The target was an ASCH domain-containing protein from Eubacteriales.

Target sequence: MITKDNFIETTMKRLKKLEEGQCIIIKTYKKDRSLTIERLKDEQVNVYEEGFENKVYKDIKENELKKLLKMLGRIEFPRSHSLWLQVTNQKEN

Starting antibody Fv, with heavy (HC) and light (LC) chains each numbered sequentially: VH: QVQLVQSGGGVVQPRRSLRLSCAASGFTFSSDDMHWVRQAPGKGLEWVAVIKKDGDQKYYADSVKGRFTVSRDNSKNTLYLQMNSLRAEDTSVYYCARRGRVEITPSGVRPSSWTWGQGTLVTVSS VL: QPVLTQPPSASGSPGQRVTISCSGSSSVIASFPPNWYQQLPGTAPKLLIYSTDERASGVPDRFSGSKSGTSASLAISGLQSEDEAVYYCAAPDDRSAKILVFGGGTKLTVL

Predicted structure:
Amino acid sequence: MITKDNFIETTMKRLKKLEEGQCIIIKTYKKDRSLTIERLKDEQVNVYEEGFENKVYKDIKENELKKLLKMLGRIEFPRSHSLWLQVTNQKEN
Amino acid sequence: QVQLVQSGGGVVQPRRSLRLSCAASGFTFSSDDMHWVRQAPGKGLEWVAVIKKDGDQKYYADSVKGRFTVSRDNSKNTLYLQMNSLRAEDTSVYYCARRGRVEITPSGVRPSSWTWGQGTLVTVSS
Amino acid sequence: QPVLTQPPSASGSPGQRVTISCSGSSSVIASFPPNWYQQLPGTAPKLLIYSTDERASGVPDRFSGSKSGTSASLAISGLQSEDEAVYYCAAPDDRSAKILVFGGGTKLTVL
């Protein structure tokens, strides 16, 4: 469990430890909405938005990710206080 | 081509049950959330239910909670709606629907497209 | 009552511009990007606009979307007889984790 207020910082810290193909999955408390950050090579990620919107943001540079996560947190976690964060070895479908 | 083909509608008496089916083809069914939307004769659209791609997360409109159950069989590419304790106000054309994913890349955007089934009429009448 | 409010009807002549509004609570429209759907008589709905102002695949550029505050708008320029349809806005409902809540629909008549 992490807070809405610190999820971006926690994600950025954890991302530095990921290998290519590994993912960070952030879910609402009820697990009905999620963001998935998939580590790619060359300091890039894919970001999957699965909730009120259904989008994938491909080949995002790591130095641009914080701004994207701010936007997506407003869209998908508007009333969240606590979030689930997990790391997996593969992207969920 | 992407298709959703519906079956299982008909005329039923109040308090009876009916099961609708929606067979999918032309896309990876197991990767998409699936929806039911209904439309009463001469009325607007009403969202009914969603089942998430993993099959364990289901959400319902208040008007059908406790009476309807959405389910999916990813091995058969089929979506179901079990409708119990049917009422006259459940009379509607029922649509299954799949929301497409928007793909945003540095070079462009592949826009969203919803795929809808042809609709199945359910009439609840004494 | 629906969370999203649309006028029940609208009309215009061929070649004109028509705007259809969609109003909701500040937590719905202001926070969540609306979609717009077209339903031609006897057919299933078709997505026109997603994410407030993005056209779906194959939708002509005379259809456009916008929002301001708690209101969203669908604009149709160069109105044609085939645009006669019912138009629905839709958006998520934050309080119930629903993905999609529809407005009441606006029947557009082309005079």
């Amino acid at each position: 469990m992490i807070t809405k207020d610190n999820f971006i910082e926690t994600t950025m810290k954890r991302l530095k430890k990921l290998e290519e193909g590994q993912c960070i999955i952030i879910k609402t408390y009820k697990k009905d909405r999620s963001l998935t950050i998939e580590r790619l090579k060359d300091e890039q990620v894919n970001v999957y938005e699965e909730g009120f919107e259904n989008k994938v943001y491909k080949d995002i540079k790591e130095n641009e990710l914080k701004k994207l996560l701010k936007m997506l947190g407003r869209i998908e976690f508007p009333r969240s206080h606590s979030l689930w964060l997990q790391v997996t070895n593969q992207k969920e479908n | 081509q992407v298709q959703l083909v519906q079956s299982g509608g008909g005329v039923v008496q109040p308090r009876r049950s009916l099961r609708l089916s929606c067979a999918a083809s032309g896309f990876t069914f197991s990767s998409d959330d699936m929806h039911w939307v209904r439309q009463a004769p001469g009325k607007g659209l009403e969202w009914v239910a969603v089942i998430k791609k993993d099959g364990d997360q289901k959400y319902y409109a208040d008007s059908v909670k406790g009476r309807f159950t959405v389910s999916r069989d990813n091995s058969k590419n089929t979506l179901y709606l079990q409708m119990n304790s049917l009422r006259a106000e459940d009379t509607s054309v029922y649509y299954c629907a799949r929301r497409g994913r928007v793909e945003i890349t540095p070079s462009g955007v592949r826009p969203s497209s919803w795929t809808w089934g042809q609709g199945t009429l359910v009439t609840v009448s004494s | 009552q629906p969370v999203l409010t649309q006028p029940p009807s609208a009309s215009g002549s061929p070649g004109q511009r028509v705007t259809i509004s969609c109003s909701g609570s500040s937590s719905v429209i202001a926070s969540f990007p609306p979609n717009w759907y077209q339903q031609l008589p006897g057919t299933a709905p078709k997505l026109l606009i997603y994410s407030t102002d993005e056209r779906a695949s194959g939708v002509p550029d005379r259809f456009s979307g916008s929002k301001s505050g708690t209101s969203a708008s669908l604009a149709i320029s160069g109105l044609q007889s085939e645009d006669e349809a019912v138009y629905y806005c839709a958006a998520p409902d934050d309080r119930s984790a629903k993905i999609l809540v529809f407005g009441g629909g606006t029947k557009l008549t082309v005079l």

Binding was never measured; every structure and outcome described here came from computational prediction.

In the event of HC R101T and HC E103I, both in CDR-H3, affinity for the target was predicted to increase. The arginine had formed a salt bridge with target E50 but lay near the like charge of K91. Threonine gave up both while keeping a hydrogen bond to target N54 and contact along the N54–V56 strand. Isoleucine rested against target K58, whereas glutamate had touched V56. Although HC R99 and HC G100 each shed a hydrogen bond, this mutant became the baseline, with neither replacement separately creditable.

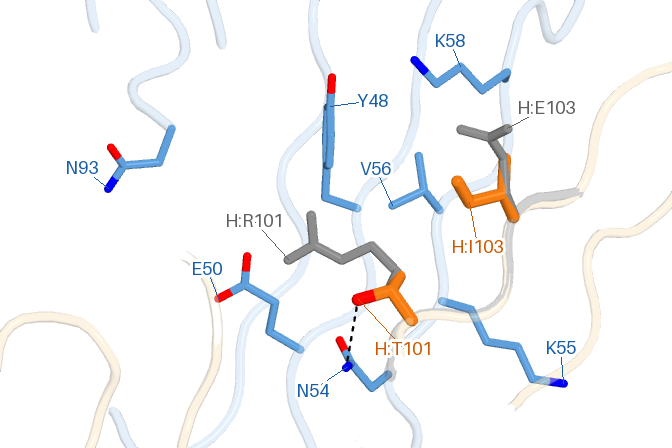
HC R101T and HC E103I near target E50, N54, V56 and K58, with old side chains gray, new ones orange and target residues blue. The close-ups each come from a single predicted structure, whose polar contacts are dashed; a bond that most other predictions lack is treated as absent in the text.

The predicted status of HC I103M, LC S51Q and LC D93I was affinity greatly diminished versus the baseline. The mutant could not be placed reliably on the target, so its contacts were unknown. In the baseline, LC S51 of CDR-L2 hydrogen-bonded to target E53 and K55, while LC D93 only grazed F52. Glutamine may have been too long for the serine's role.

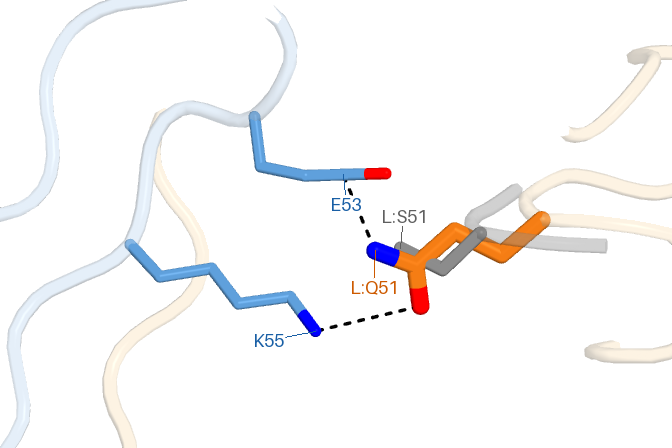
LC S51Q beside target E53 and K55.

When HC R99T and HC I104Q were put into the binder, computed affinity fell sharply. The CDR-H3 arginine had reached the backbone of target F52 and leaned on N54; the shorter threonine made no lasting contact. Glutamine preserved the isoleucine's main-chain hydrogen bonds to target V56 and K58 and its contact with Y57. New hydrogen bonds from HC D33 and HC K52 evidently did not offset the losses, which included the bond from HC T101 to target N54.

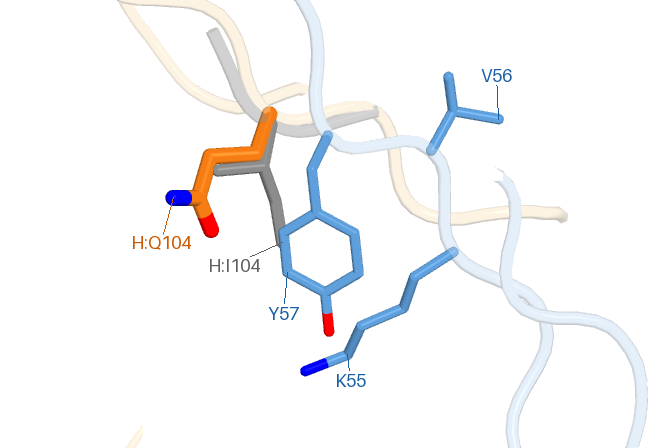
HC I104Q beside target K55, V56 and Y57.

Had the binder taken on HC T101I, LC F32L and LC S51G, the expected result would have been a loss of binding. Isoleucine covered the same stretch of target strand as threonine but had no hydroxyl for N54, and glycine likewise surrendered the serine's bonds to target E53 and K55. Leucine in CDR-L1 still met target F52, making the missing polar contacts the likelier cause.

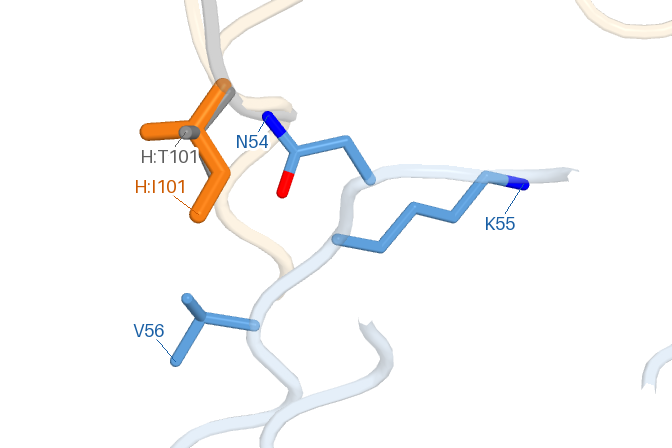
HC T101I beside target N54, K55 and V56.

Against the target, the mutant with HC G100N, HC I104R and LC F32L performed far worse than the baseline in the prediction. Arginine retained the main-chain pairing but brought a positive charge close to target K55. Asparagine lost the glycine's faint contact with target N54, and neighboring HC R99 let go of target F52 and N54. Leucine still lay against target F52. Charge repulsion and a disturbed CDR-H3 were both plausible explanations.

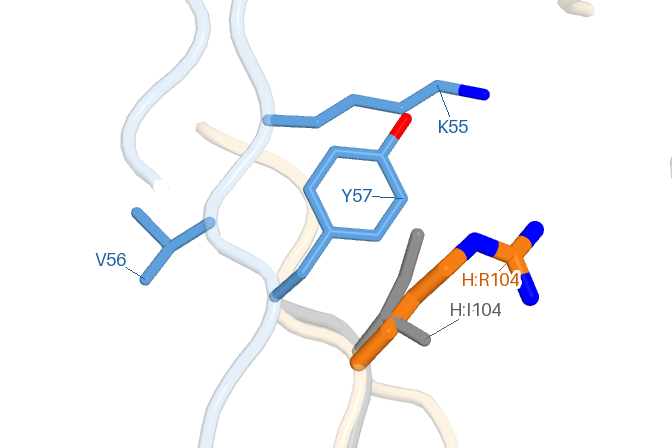
HC I104R beside target K55, V56 and Y57.

With HC R99Y and LC P33D, the modelled hold on the target loosened greatly. Tyrosine touched target N54 but lacked the arginine's hydrogen bond to the F52 backbone. Aspartate, replacing a proline that had rested on target E53, gained a backbone bond to that residue and a salt bridge to K55, yet set its carboxylate near that of E53. The bonds from HC T101 to target N54 and from LC S51 to target E53 also disappeared.

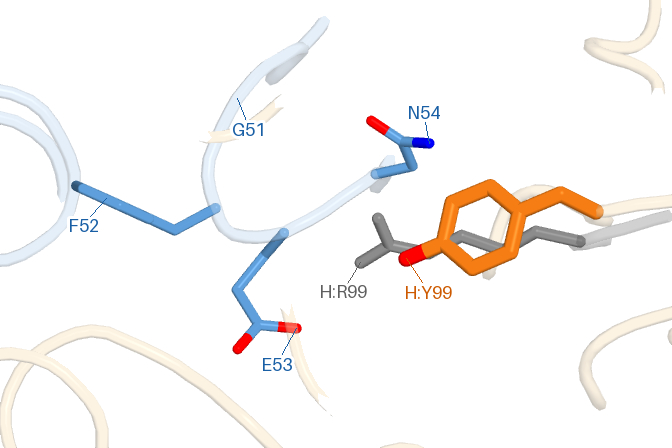
HC R99Y beside target G51, F52, E53 and N54.

In the event of HC T101N, HC T105K and LC F32Y, affinity was predicted to decrease steeply. Asparagine merely brushed target V56, abandoning the threonine's close fit and its bond to N54. Lysine touched target K58, as HC T105 had. Tyrosine kept the ring contact with target F52 and added a hydrogen bond to R79, but HC R99 and LC S51 each lost one. The weakened grip along the strand probably mattered most.

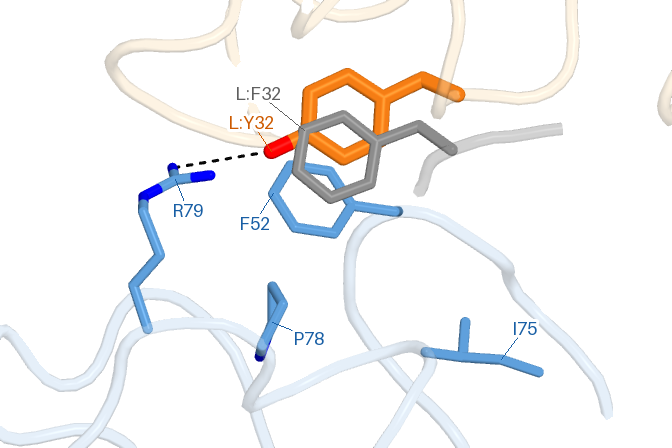
LC F32Y among target F52, I75, P78 and R79.

For HC I103K, HC P106Q and LC P33M, the computed status was affinity much diminished versus the baseline. The contacts did not explain this: lysine still met target K58, methionine still met E53, and glutamine hydrogen-bonded to the backbone of D59, where proline had rested. Removing two prolines may have made the binder's loops more flexible.

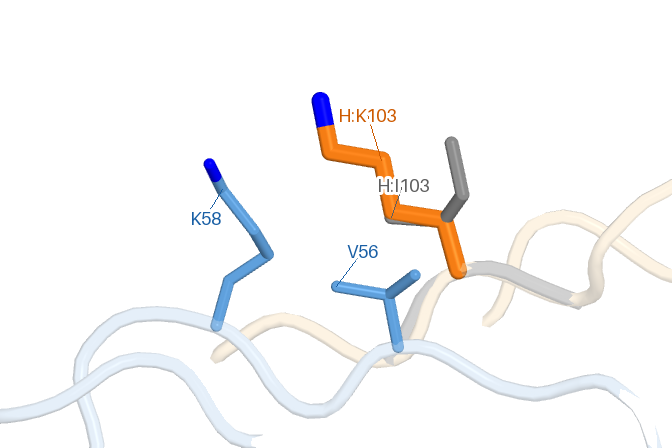
HC I103K beside target V56 and K58.

When HC I103R, HC I104Q and LC D94N were introduced, predicted affinity fell far below the baseline. No dependable arrangement of the complex emerged. Both isoleucines had lain along the target strand, against K58 and Y57 respectively, so polar replacements may have suited that surface poorly. LC D94 had made only glancing contact with target R79.

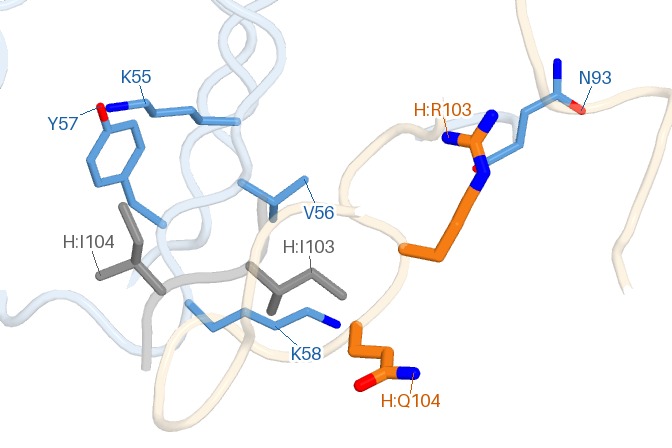
HC I104Q and HC I103R, laid onto the earlier design's pose, near target K55, V56, Y57 and K58.

Had the binder adopted HC I103V and LC P92K, the modelled result would have been weaker binding. Valine kept the contact with target K58. Lysine in CDR-L3 touched target F52, as proline had, and added hydrogen bonds to the G51 backbone and N54. Meanwhile HC T101 lost its hold on target N54 and HC R99 its bond to F52, suggesting that the lysine competed with CDR-H3 for the same site.

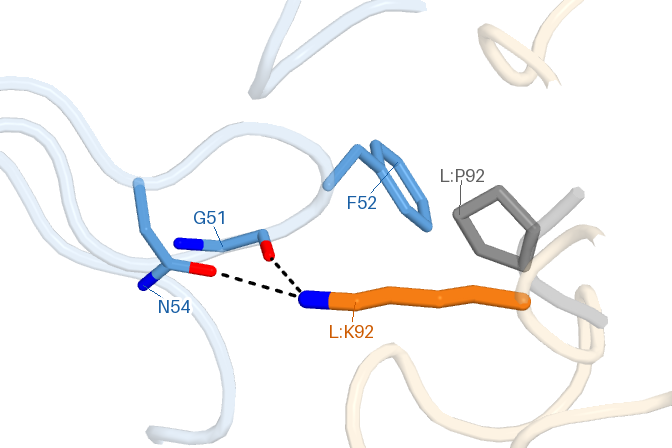
LC P92K beside target G51, F52 and N54.

The mutant with HC G100L and LC P92I performed far worse than the baseline against the modelled target. Its position on the target remained uncertain. The glycine had lightly touched target N54 and the proline had sat against F52. Both residues have unusual backbone preferences, so bulkier replacements may have reshaped their loops.

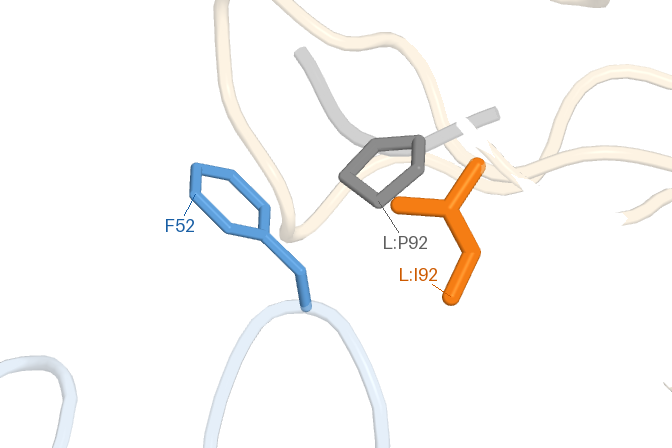
LC P92I beside target F52.

With HC I104M, LC S31N and LC S51G, the predicted hold loosened considerably. Methionine reproduced the isoleucine's contacts with target V56, Y57 and K58. Asparagine lost a marginal contact with target I75, and glycine again forfeited the bonds to E53 and K55. That missing hydroxyl was the clearest defect, although the other replacements could have contributed.

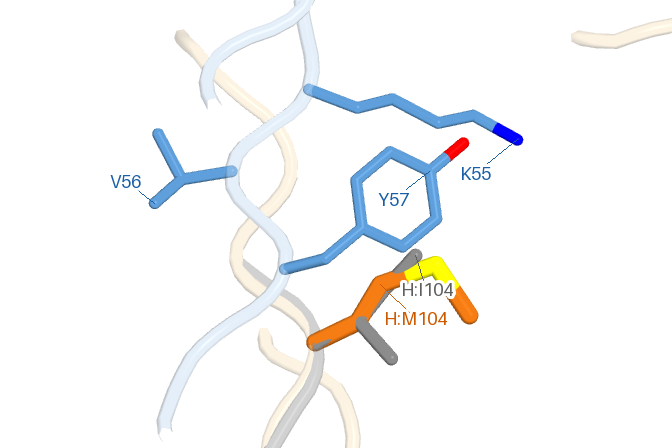
HC I104M beside target K55, V56 and Y57.

In the event of HC K53N and LC F32L, affinity was expected to increase. The CDR-H2 lysine had formed a salt bridge with target E50, whereas asparagine only skimmed N93; leucine maintained contact with F52. The contacts offered no clear reason for the gain, though shedding a positive charge near a lysine-rich surface may have helped. Both replacements entered the baseline.

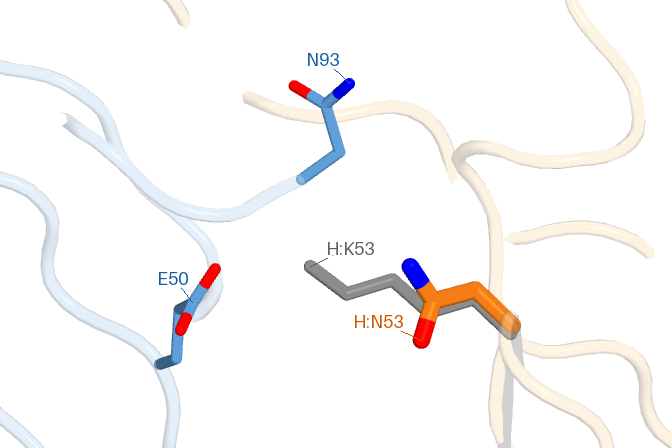
HC K53N near target E50 and N93.

The predicted status of LC S51D and LC P92I was affinity severely diminished versus the new baseline. No trustworthy binding geometry was found. Aspartate would have put a negative charge where serine had bonded to target E53, inviting repulsion. However, the earlier mutant with isoleucine in place of the proline beside target F52 had also lacked a settled position, so either replacement could have been responsible.

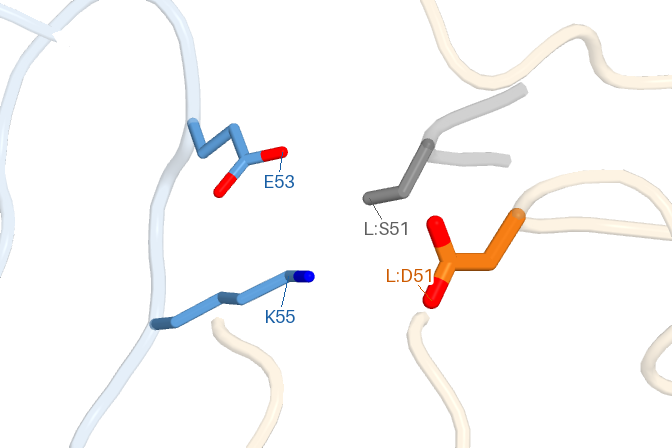
LC S51D beside target E53 and K55.

When HC K52L, HC T101R and LC L32Y were put in, computed affinity rose. Leucine reached target D32, where lysine had made no lasting contact. The restored arginine kept the bond to target N54, touched Y48 and bridged to E50, now free of HC K53, though it again lay near target K91. Tyrosine added a hydrogen bond to target R79 while staying against F52, and HC Q57 and HC R99 gained bonds too. All three replacements joined the baseline. The arginine's return cautioned against crediting the first gain to its removal.

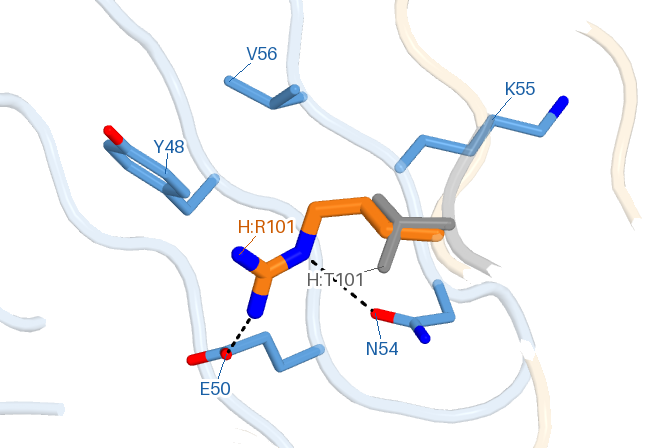
HC T101R among target Y48, E50, N54, K55 and V56.

Had the binder taken on HC I103E, LC D53N and LC P92F, the predicted result would have been a loss of binding. Glutamate kept the isoleucine's contacts with target V56 and K58 and added a salt bridge to K58, while LC position 53 stayed uninvolved. Phenylalanine scarcely reached target F52, and nearby LC R95 and LC S96 lost bonds to target K30 and D32, suggesting a displaced CDR-L3. HC R101 also lost its bond to target N54.

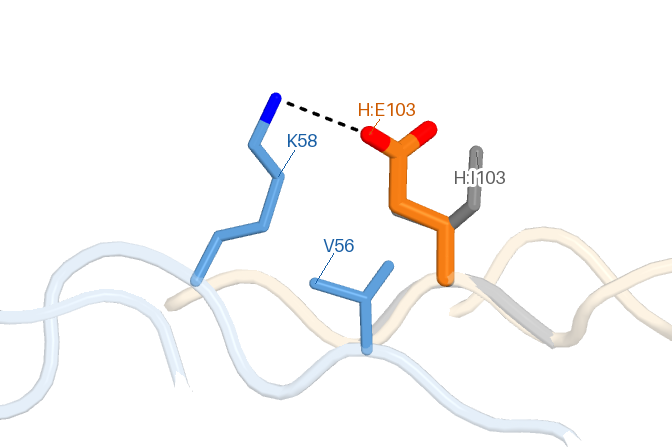
HC I103E beside target V56 and K58.

The best design overall differed from the start by HC K52L, HC K53N, HC E103I and LC F32Y. It was predicted to bind far better, through a confidently modelled interface.

Final sequence: VH: QVQLVQSGGGVVQPRRSLRLSCAASGFTFSSDDMHWVRQAPGKGLEWVAVILNDGDQKYYADSVKGRFTVSRDNSKNTLYLQMNSLRAEDTSVYYCARRGRVIITPSGVRPSSWTWGQGTLVTVSS VL: QPVLTQPPSASGSPGQRVTISCSGSSSVIASYPPNWYQQLPGTAPKLLIYSTDERASGVPDRFSGSKSGTSASLAISGLQSEDEAVYYCAAPDDRSAKILVFGGGTKLTVL

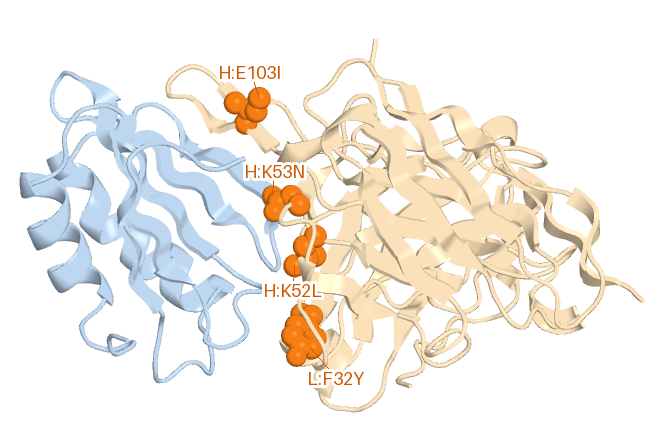
The whole final complex, with the target pale blue, the binder pale orange and side chains that differ from the start as orange spheres.

The predictions favored a binder whose CDR-H3 ran along the target's N54–K58 strand, paired through the main chain of HC V102 and HC I104. Isoleucine was preferred at HC 103 and HC 104, against target V56, Y57 and K58. HC 99 favored arginine, long enough to reach the backbone of target G51 and F52, followed by glycine at HC 100. HC 101 favored a side chain that both lay along the strand and bonded to target N54, as threonine and arginine did. Uncharged leucine and asparagine served at HC 52 and HC 53.

Around target F52, the predictions favored proline at LC 33 and LC 92 and a hydrophobic side chain at LC 32, where tyrosine also reached target R79. LC 51 favored a small hydroxyl beside target E53. Changes to avoid included positive charges at HC 103–105, beside target K55 and K58, acids beside target E53, and replacement of these loop prolines or the glycine. Because every mutant combined replacements, these preferences remained inferences, but new hydrogen bonds and salt bridges often failed to improve predicted binding when the established contacts with target F52 and N54 were lost.